# A nanobody against a sugar maple RNase H domain

The target was an RNase H type-1 domain-containing protein from Acer saccharum: MEDEQASEFQWKLHVDGSSNTHGSGAGIVITTPEGDAVECAMRFDFKATNNQAEYEALLAGLRVCIALGADELEIYSDSQVVVNQVLDEYQAREEHTIAYLDIAKRLLRKFKMYKIR

The starting nanobody was: QVQLVESGGGLVQAGDSLRLSCAASGLTLSDYFNGWFRQAPGREREFVASILRNGTKLYGTDSVKGRFAISRDNAKNTMYLQMNSLKPEDTAVYYCAAIDVDSDEPTQDYWGQGTQVTVSS

Modelled complex:
């Protein structure tokens, strides 16, 4: 019996922050209720850790989802640190990360329902 | 008295190019989430492209990535969407938007009236 059938979300956001050659970047994939994929690539003009890049991708993706009118959103992040910080299971200690998390939580409050994993 | 006015749409052939403009008044575009969206009849509104405050650009699906280029001229308070190699699937009404996603208050959305783009084969 599938206990989660009623909680399947209409929108999906997948983020993948990566630091690589010559700088930091991020990937964003938003899946609409129709199954269409919106794929974005970001390149930062600043040096960022993978965690910072993951947060930047998360924030940009959330903003696009809000602009598209998403209300029920399932969020996938490859960064377990980001996921656990958003879930309040890890404490953010660094000033930059605390600022990212504050913004992320404000954006997340605009959705009727969300899940991050 | 915020206004976003799109222009540059029209009827074109597959493979043609168009440049859409979105002139803003009553707000400073770079203070908002700026984006182009499109809607074909009977379909949901789709994200096409966005340019963030720091100049980072976001593009929708792989089919528009590499064919479309978003830009913003802050001095003219205008954003643009250059559309190349147009396909019949790009046929839609194109809307520009300025969205206050970062405020603690309810999000204030500003949308243009839209400009029709029709691509025939």

The site comprised a target strand around V38 to R43, the following F44 to F46 loop, and helical surfaces bearing R63, V64, A67, R106 and K110. The nanobody's CDR2 lay by the strand, its F33, F37 and F47 covered hydrophobic surface, and its acidic CDR3 faced the basic helical residues.

All structures and effects came from computation, not experiment. Numbering is sequential along each chain rather than by an antibody scheme, and residues belong to the binder unless assigned to the target.

## CDR2 and the target strand

The first variant, R53->G + K57->E + T107->N, was expected to leave affinity about unchanged. E57 gained a backbone hydrogen bond and a salt bridge with target R43, while position 107 lost its hydrogen bond to target K110. Gains and losses may have cancelled, and the start remained the running best.

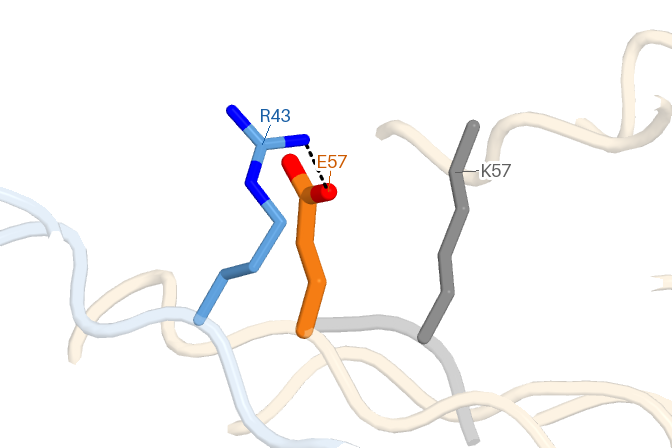
K57->E beside target R43, with the old side chain gray, the new one orange and target residues blue. The close-ups each come from a single predicted structure, whose polar contacts are dashed; the description keeps to bonds found in a majority of the models.

G55->N + T56->S + K57->T was expected to enhance affinity and became the running best. N55 settled against target D45, and S56 traded contact with target M42 for F44 and a hydrogen bond to the D45 backbone. T57 and Y59 paired backbone to backbone with target R43 and A41. That pairing had also formed in the first variant, so the loop contacts may have made the difference.

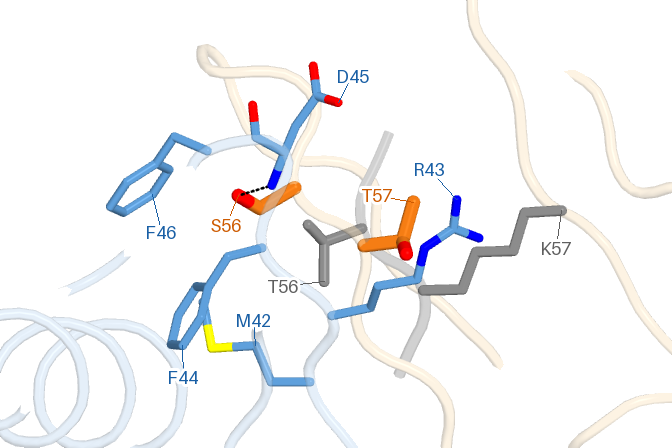
T56->S + K57->T along target M42 to F46.

## The helical face and neighbouring contacts

For F33->Y + N55->G + T57->G, the expectation was greatly reduced affinity. Y33 kept target R63 but left V64 and A67, while the glycines gave up the target D45 contact and R43 backbone bond. A hydroxyl near hydrophobic surface and a floppier CDR2 could each have contributed.

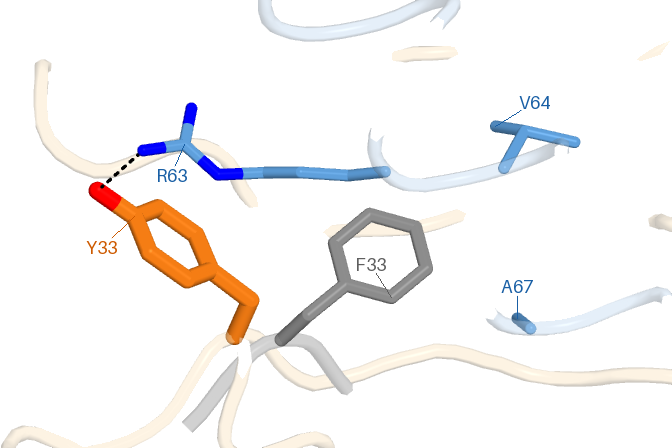
F33->Y with target R63, V64 and A67.

N54->D + D104->M made little difference to expected affinity and was not kept. D54 put a negative charge near target E56, and M104 replaced salt bridges to target R106 and R109 with packing against R106. Those bridges seemed dispensable, although a new bond from T61 to the target E39 backbone may have compensated.

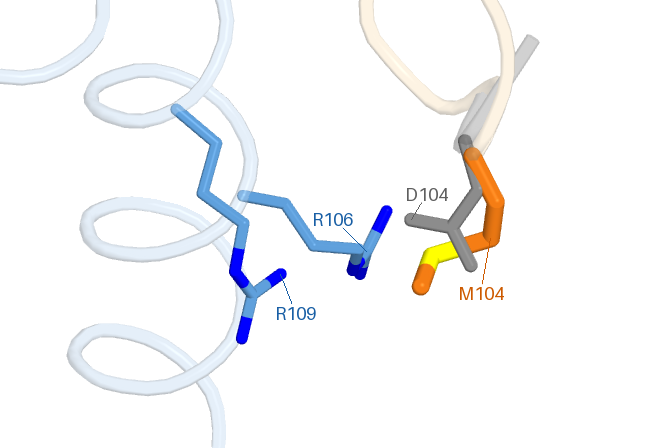
D104->M with target R106 and R109.

## Along the strand and into the loop

Affinity was expected to fall with L52->I + Y59->W. W59 preserved the backbone bond to target A41, and I52, like leucine, only grazed target M42. Despite new contacts elsewhere in CDR2, F33 lost target A67 and V101 lost target I66. The local contacts offered no clear explanation.

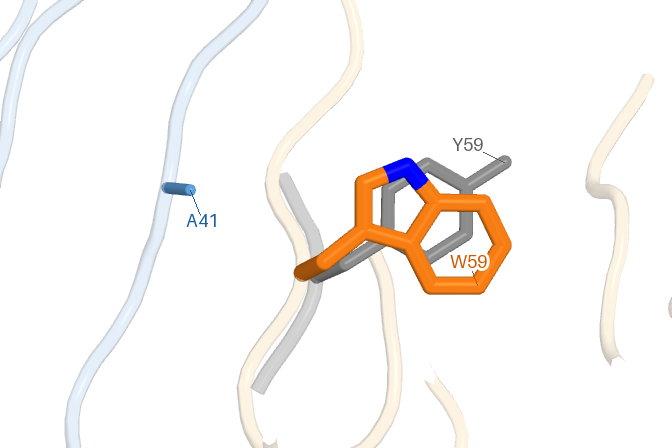
Y59->W beside target A41.

N54->Y + T57->Y was also expected to reduce affinity. Y54 reached target F46, and Y57 lay against target R43 while retaining the backbone bond. Packing increased, so the contacts did not account for the decline.

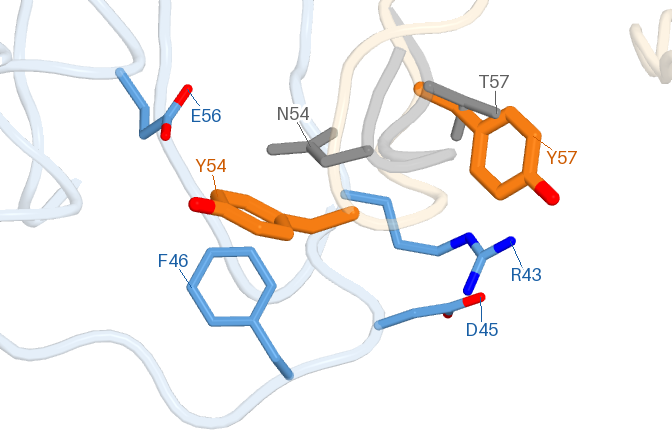
T57->Y + N54->Y with target R43, D45, F46 and E56.

With S56->T + Y59->D, expected affinity dropped. T56 touched target M42 and F44 but lacked serine's bond to the D45 backbone, and N55 also came away from target D45. D59 still paired with target A41. The extra methyl at 56 may have disturbed the fit against the loop, though its effect was not isolated.

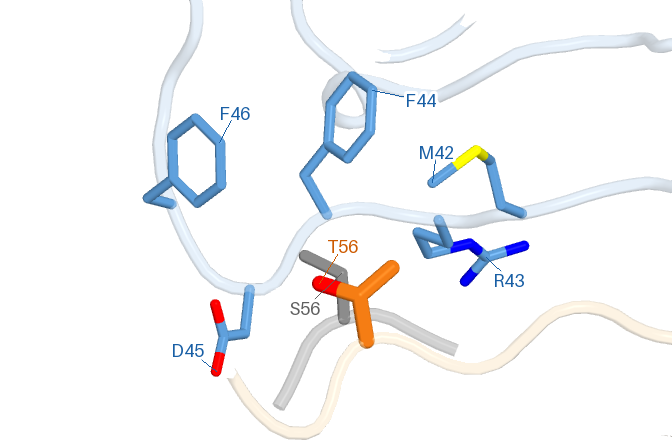
S56->T along target M42 to F46.

F33->L + S56->A + D104->A was expected to reduce affinity sharply. L33 retained only target R63, A56 had no hydroxyl to offer the target D45 backbone, and A104 lost the salt bridges to target R106 and R109. Since those bridges had been removed before with little effect, positions 33 and 56 were the likelier causes.

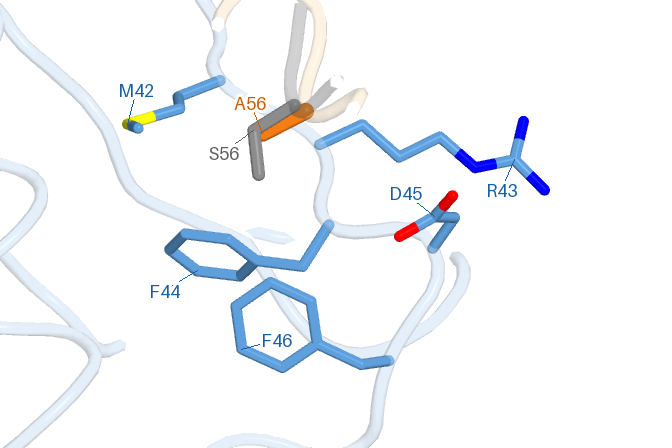
S56->A along target M42 to F46.

The variant N55->V + T107->I lowered expected affinity. V55 bonded to the target D45 backbone and touched target F46, while I107 added target K110 to the existing I66 contact. However, S56 lost its bond to the target D45 backbone, which the added packing may not have repaid.

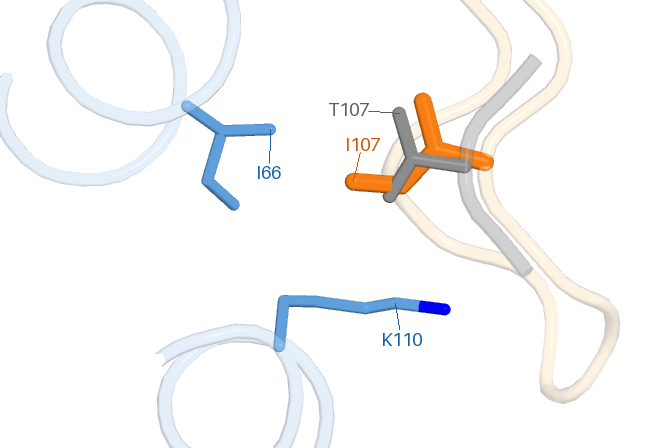
T107->I with target I66 and K110.

S56->F + S103->Y brought a large reduction in expected affinity. F56 spread across target M42, F44, F46 and E56 but could not supply serine's hydrogen bond. Positions 103 and 105 both lost hydrogen bonds to target K110, and D104 lost its bridge to target R106. Bulk appeared to have displaced polar contacts in both regions.

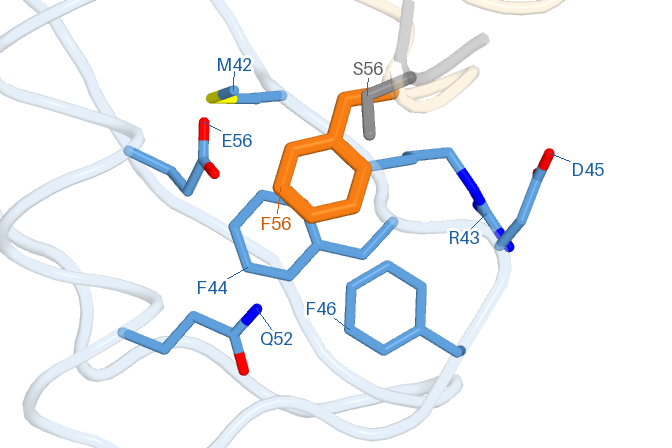
S56->F with target M42 to F46, Q52 and E56.

## Contacts across the CDRs

N34->V + N54->G + T107->G + D109->T was expected to enhance affinity, and all four changes were carried forward. V34 and G107 made no lasting target contact, while T109 met target A67 as F33 left it. N55 and S56 each gained a hydrogen bond with target D45, and L52 closed onto target M42. Glycine at 54 may have let CDR2 seat more closely, but no single change could be credited.

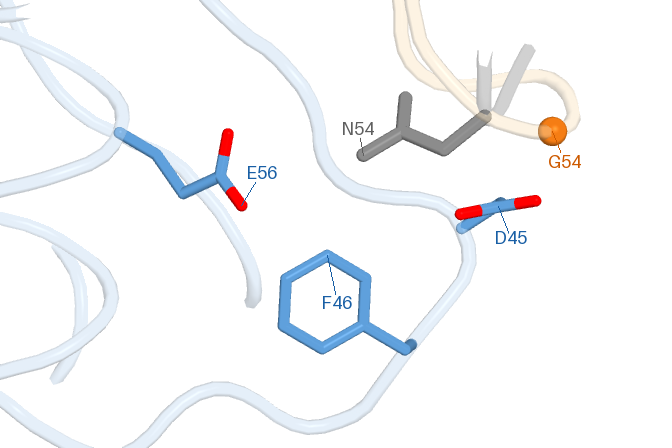
N54->G with target D45, F46 and E56.

On this new running best, L58->F + D102->Y was expected to reduce affinity greatly. The variant could not be placed reliably on the target, leaving its contacts unknown. L58 had nestled among target I28, C40 and M42, whereas D102 had only brushed target R106, so crowding by the ring at 58 was a plausible cause.

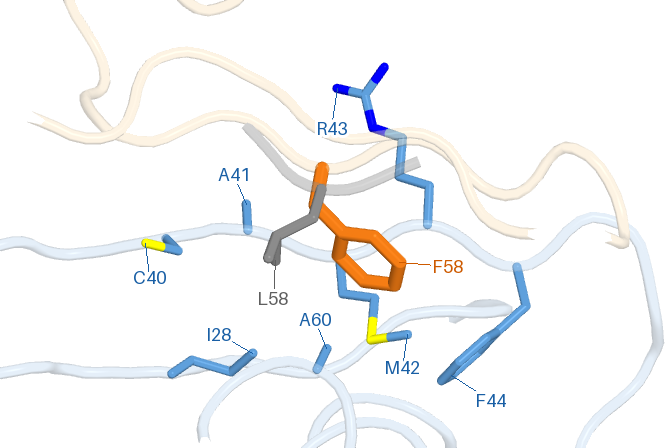
L58->F, laid onto the earlier design's pose, with target I28, C40 to F44 and A60.

F33->Y + N55->G + S56->T + T57->K likewise cut expected affinity steeply, and no trustworthy binding arrangement emerged. It returned positions 55 to 57 to their starting residues, removing the side chains that had held target D45. It also altered F33, which had rested on target A60, R63 and V64, and the two effects could not be separated.

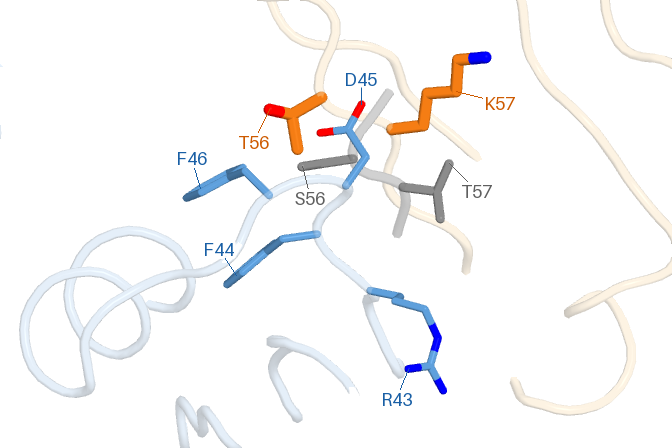
S56->T + T57->K with target R43 to F46.

## The strand, CDR3 and the helices

Y59->N + E105->D was expected to enhance affinity and became the running best. N59 kept the backbone bond to target A41, while the shorter acid at 105 exchanged a backbone hydrogen bond for a salt bridge with target K110. D100 also bridged to target R63, and P106 met target R106. Better charge pairing across CDR3 probably helped, though either change could have promoted it.

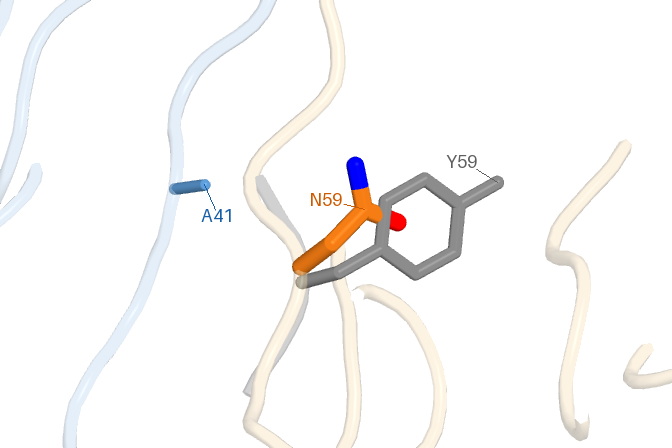
Y59->N beside target A41.

Expected affinity fell a long way with S56->Q + L58->V. Q56 touched target F44 and F46 but lost the hydrogen bonds to D45, and the shorter V58 no longer reached target I28. The bridge from D100 to target R63 also disappeared, suggesting that a poorer CDR2 fit could carry across the interface.

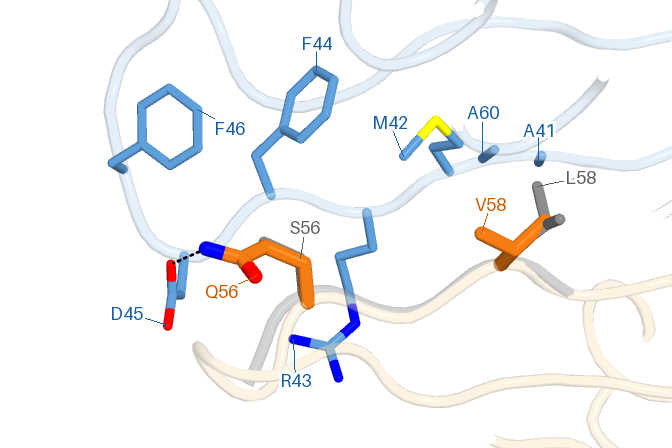
L58->V + S56->Q with target A41 to F46 and A60.

N55->G + N59->Y was expected to reduce affinity severely. Both positions kept their backbone hydrogen bonds, but G55 no longer nestled against target D45, and the bridges from D100 and D105 to target R63 and K110 were lost. Aspartate at 105 was apparently not enough to secure that CDR3 arrangement.

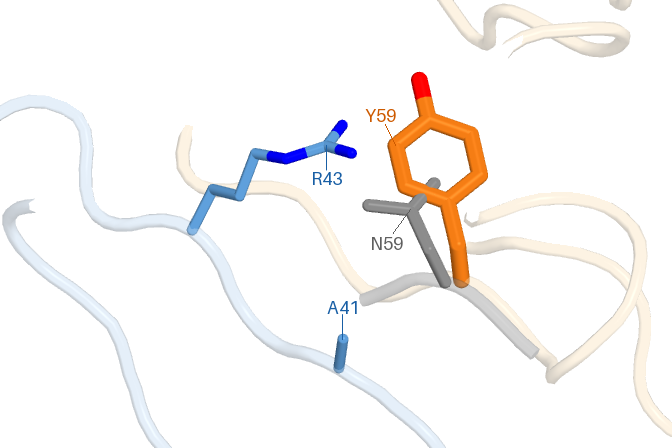
N59->Y with target A41 and R43.

F33->M + T57->I left expected affinity essentially level and was not adopted. M33 held target A60 and R63 without V64, and I57 maintained the backbone bond to target R43. Flexible, nonpolar methionine seemed able to stand in for the ring, and the strand pairing did not require threonine.

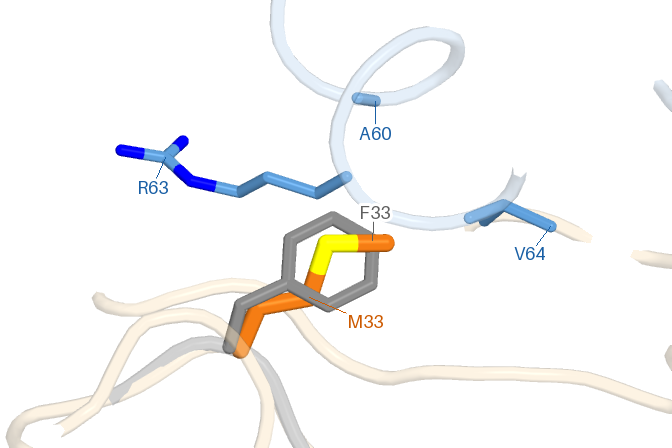
F33->M with target A60, R63 and V64.

## The whole interface

The overall best design carried N34->V + N54->G + G55->N + T56->S + K57->T + Y59->N + E105->D + T107->G + D109->T. Its interface was confidently modelled, and its predicted affinity was far higher than at the start.

Its sequence was: QVQLVESGGGLVQAGDSLRLSCAASGLTLSDYFVGWFRQAPGREREFVASILRGNSTLNGTDSVKGRFAISRDNAKNTMYLQMNSLKPEDTAVYYCAAIDVDSDDPGQTYWGQGTQVTVSS

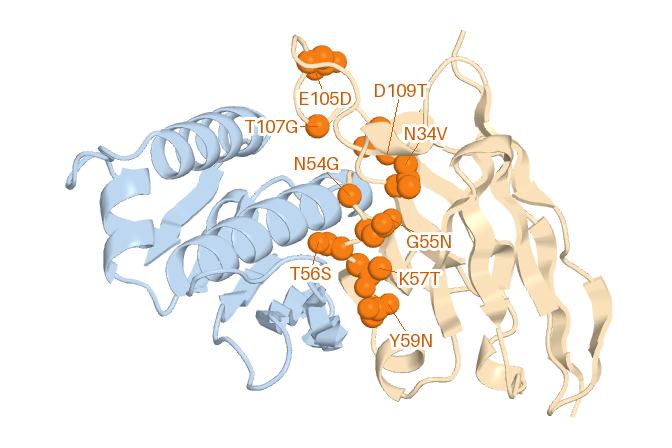
The final complex, with the target pale blue, the binder pale orange and side chains that differ from the start as orange spheres.

The predictions favored a binder whose backbone at 57, 59 and 61 paired with target R43, A41 and E39, with threonine or isoleucine at 57 and asparagine at 59. They favored small polar side chains, N55 and S56, against target D45, and leucine at 58 among target I28, C40 and M42. On the helices, they favored phenylalanine or methionine at 33, with aspartates at 100 and 105 facing target R63 and K110.

The choices to avoid, all tested alongside other changes, were any of the tried replacements for S56, glycine or valine at 55, phenylalanine or valine at 58, and tyrosine or leucine at 33. Added aromatic bulk in CDR2 consistently accompanied lower predicted affinity, even when it created new contacts.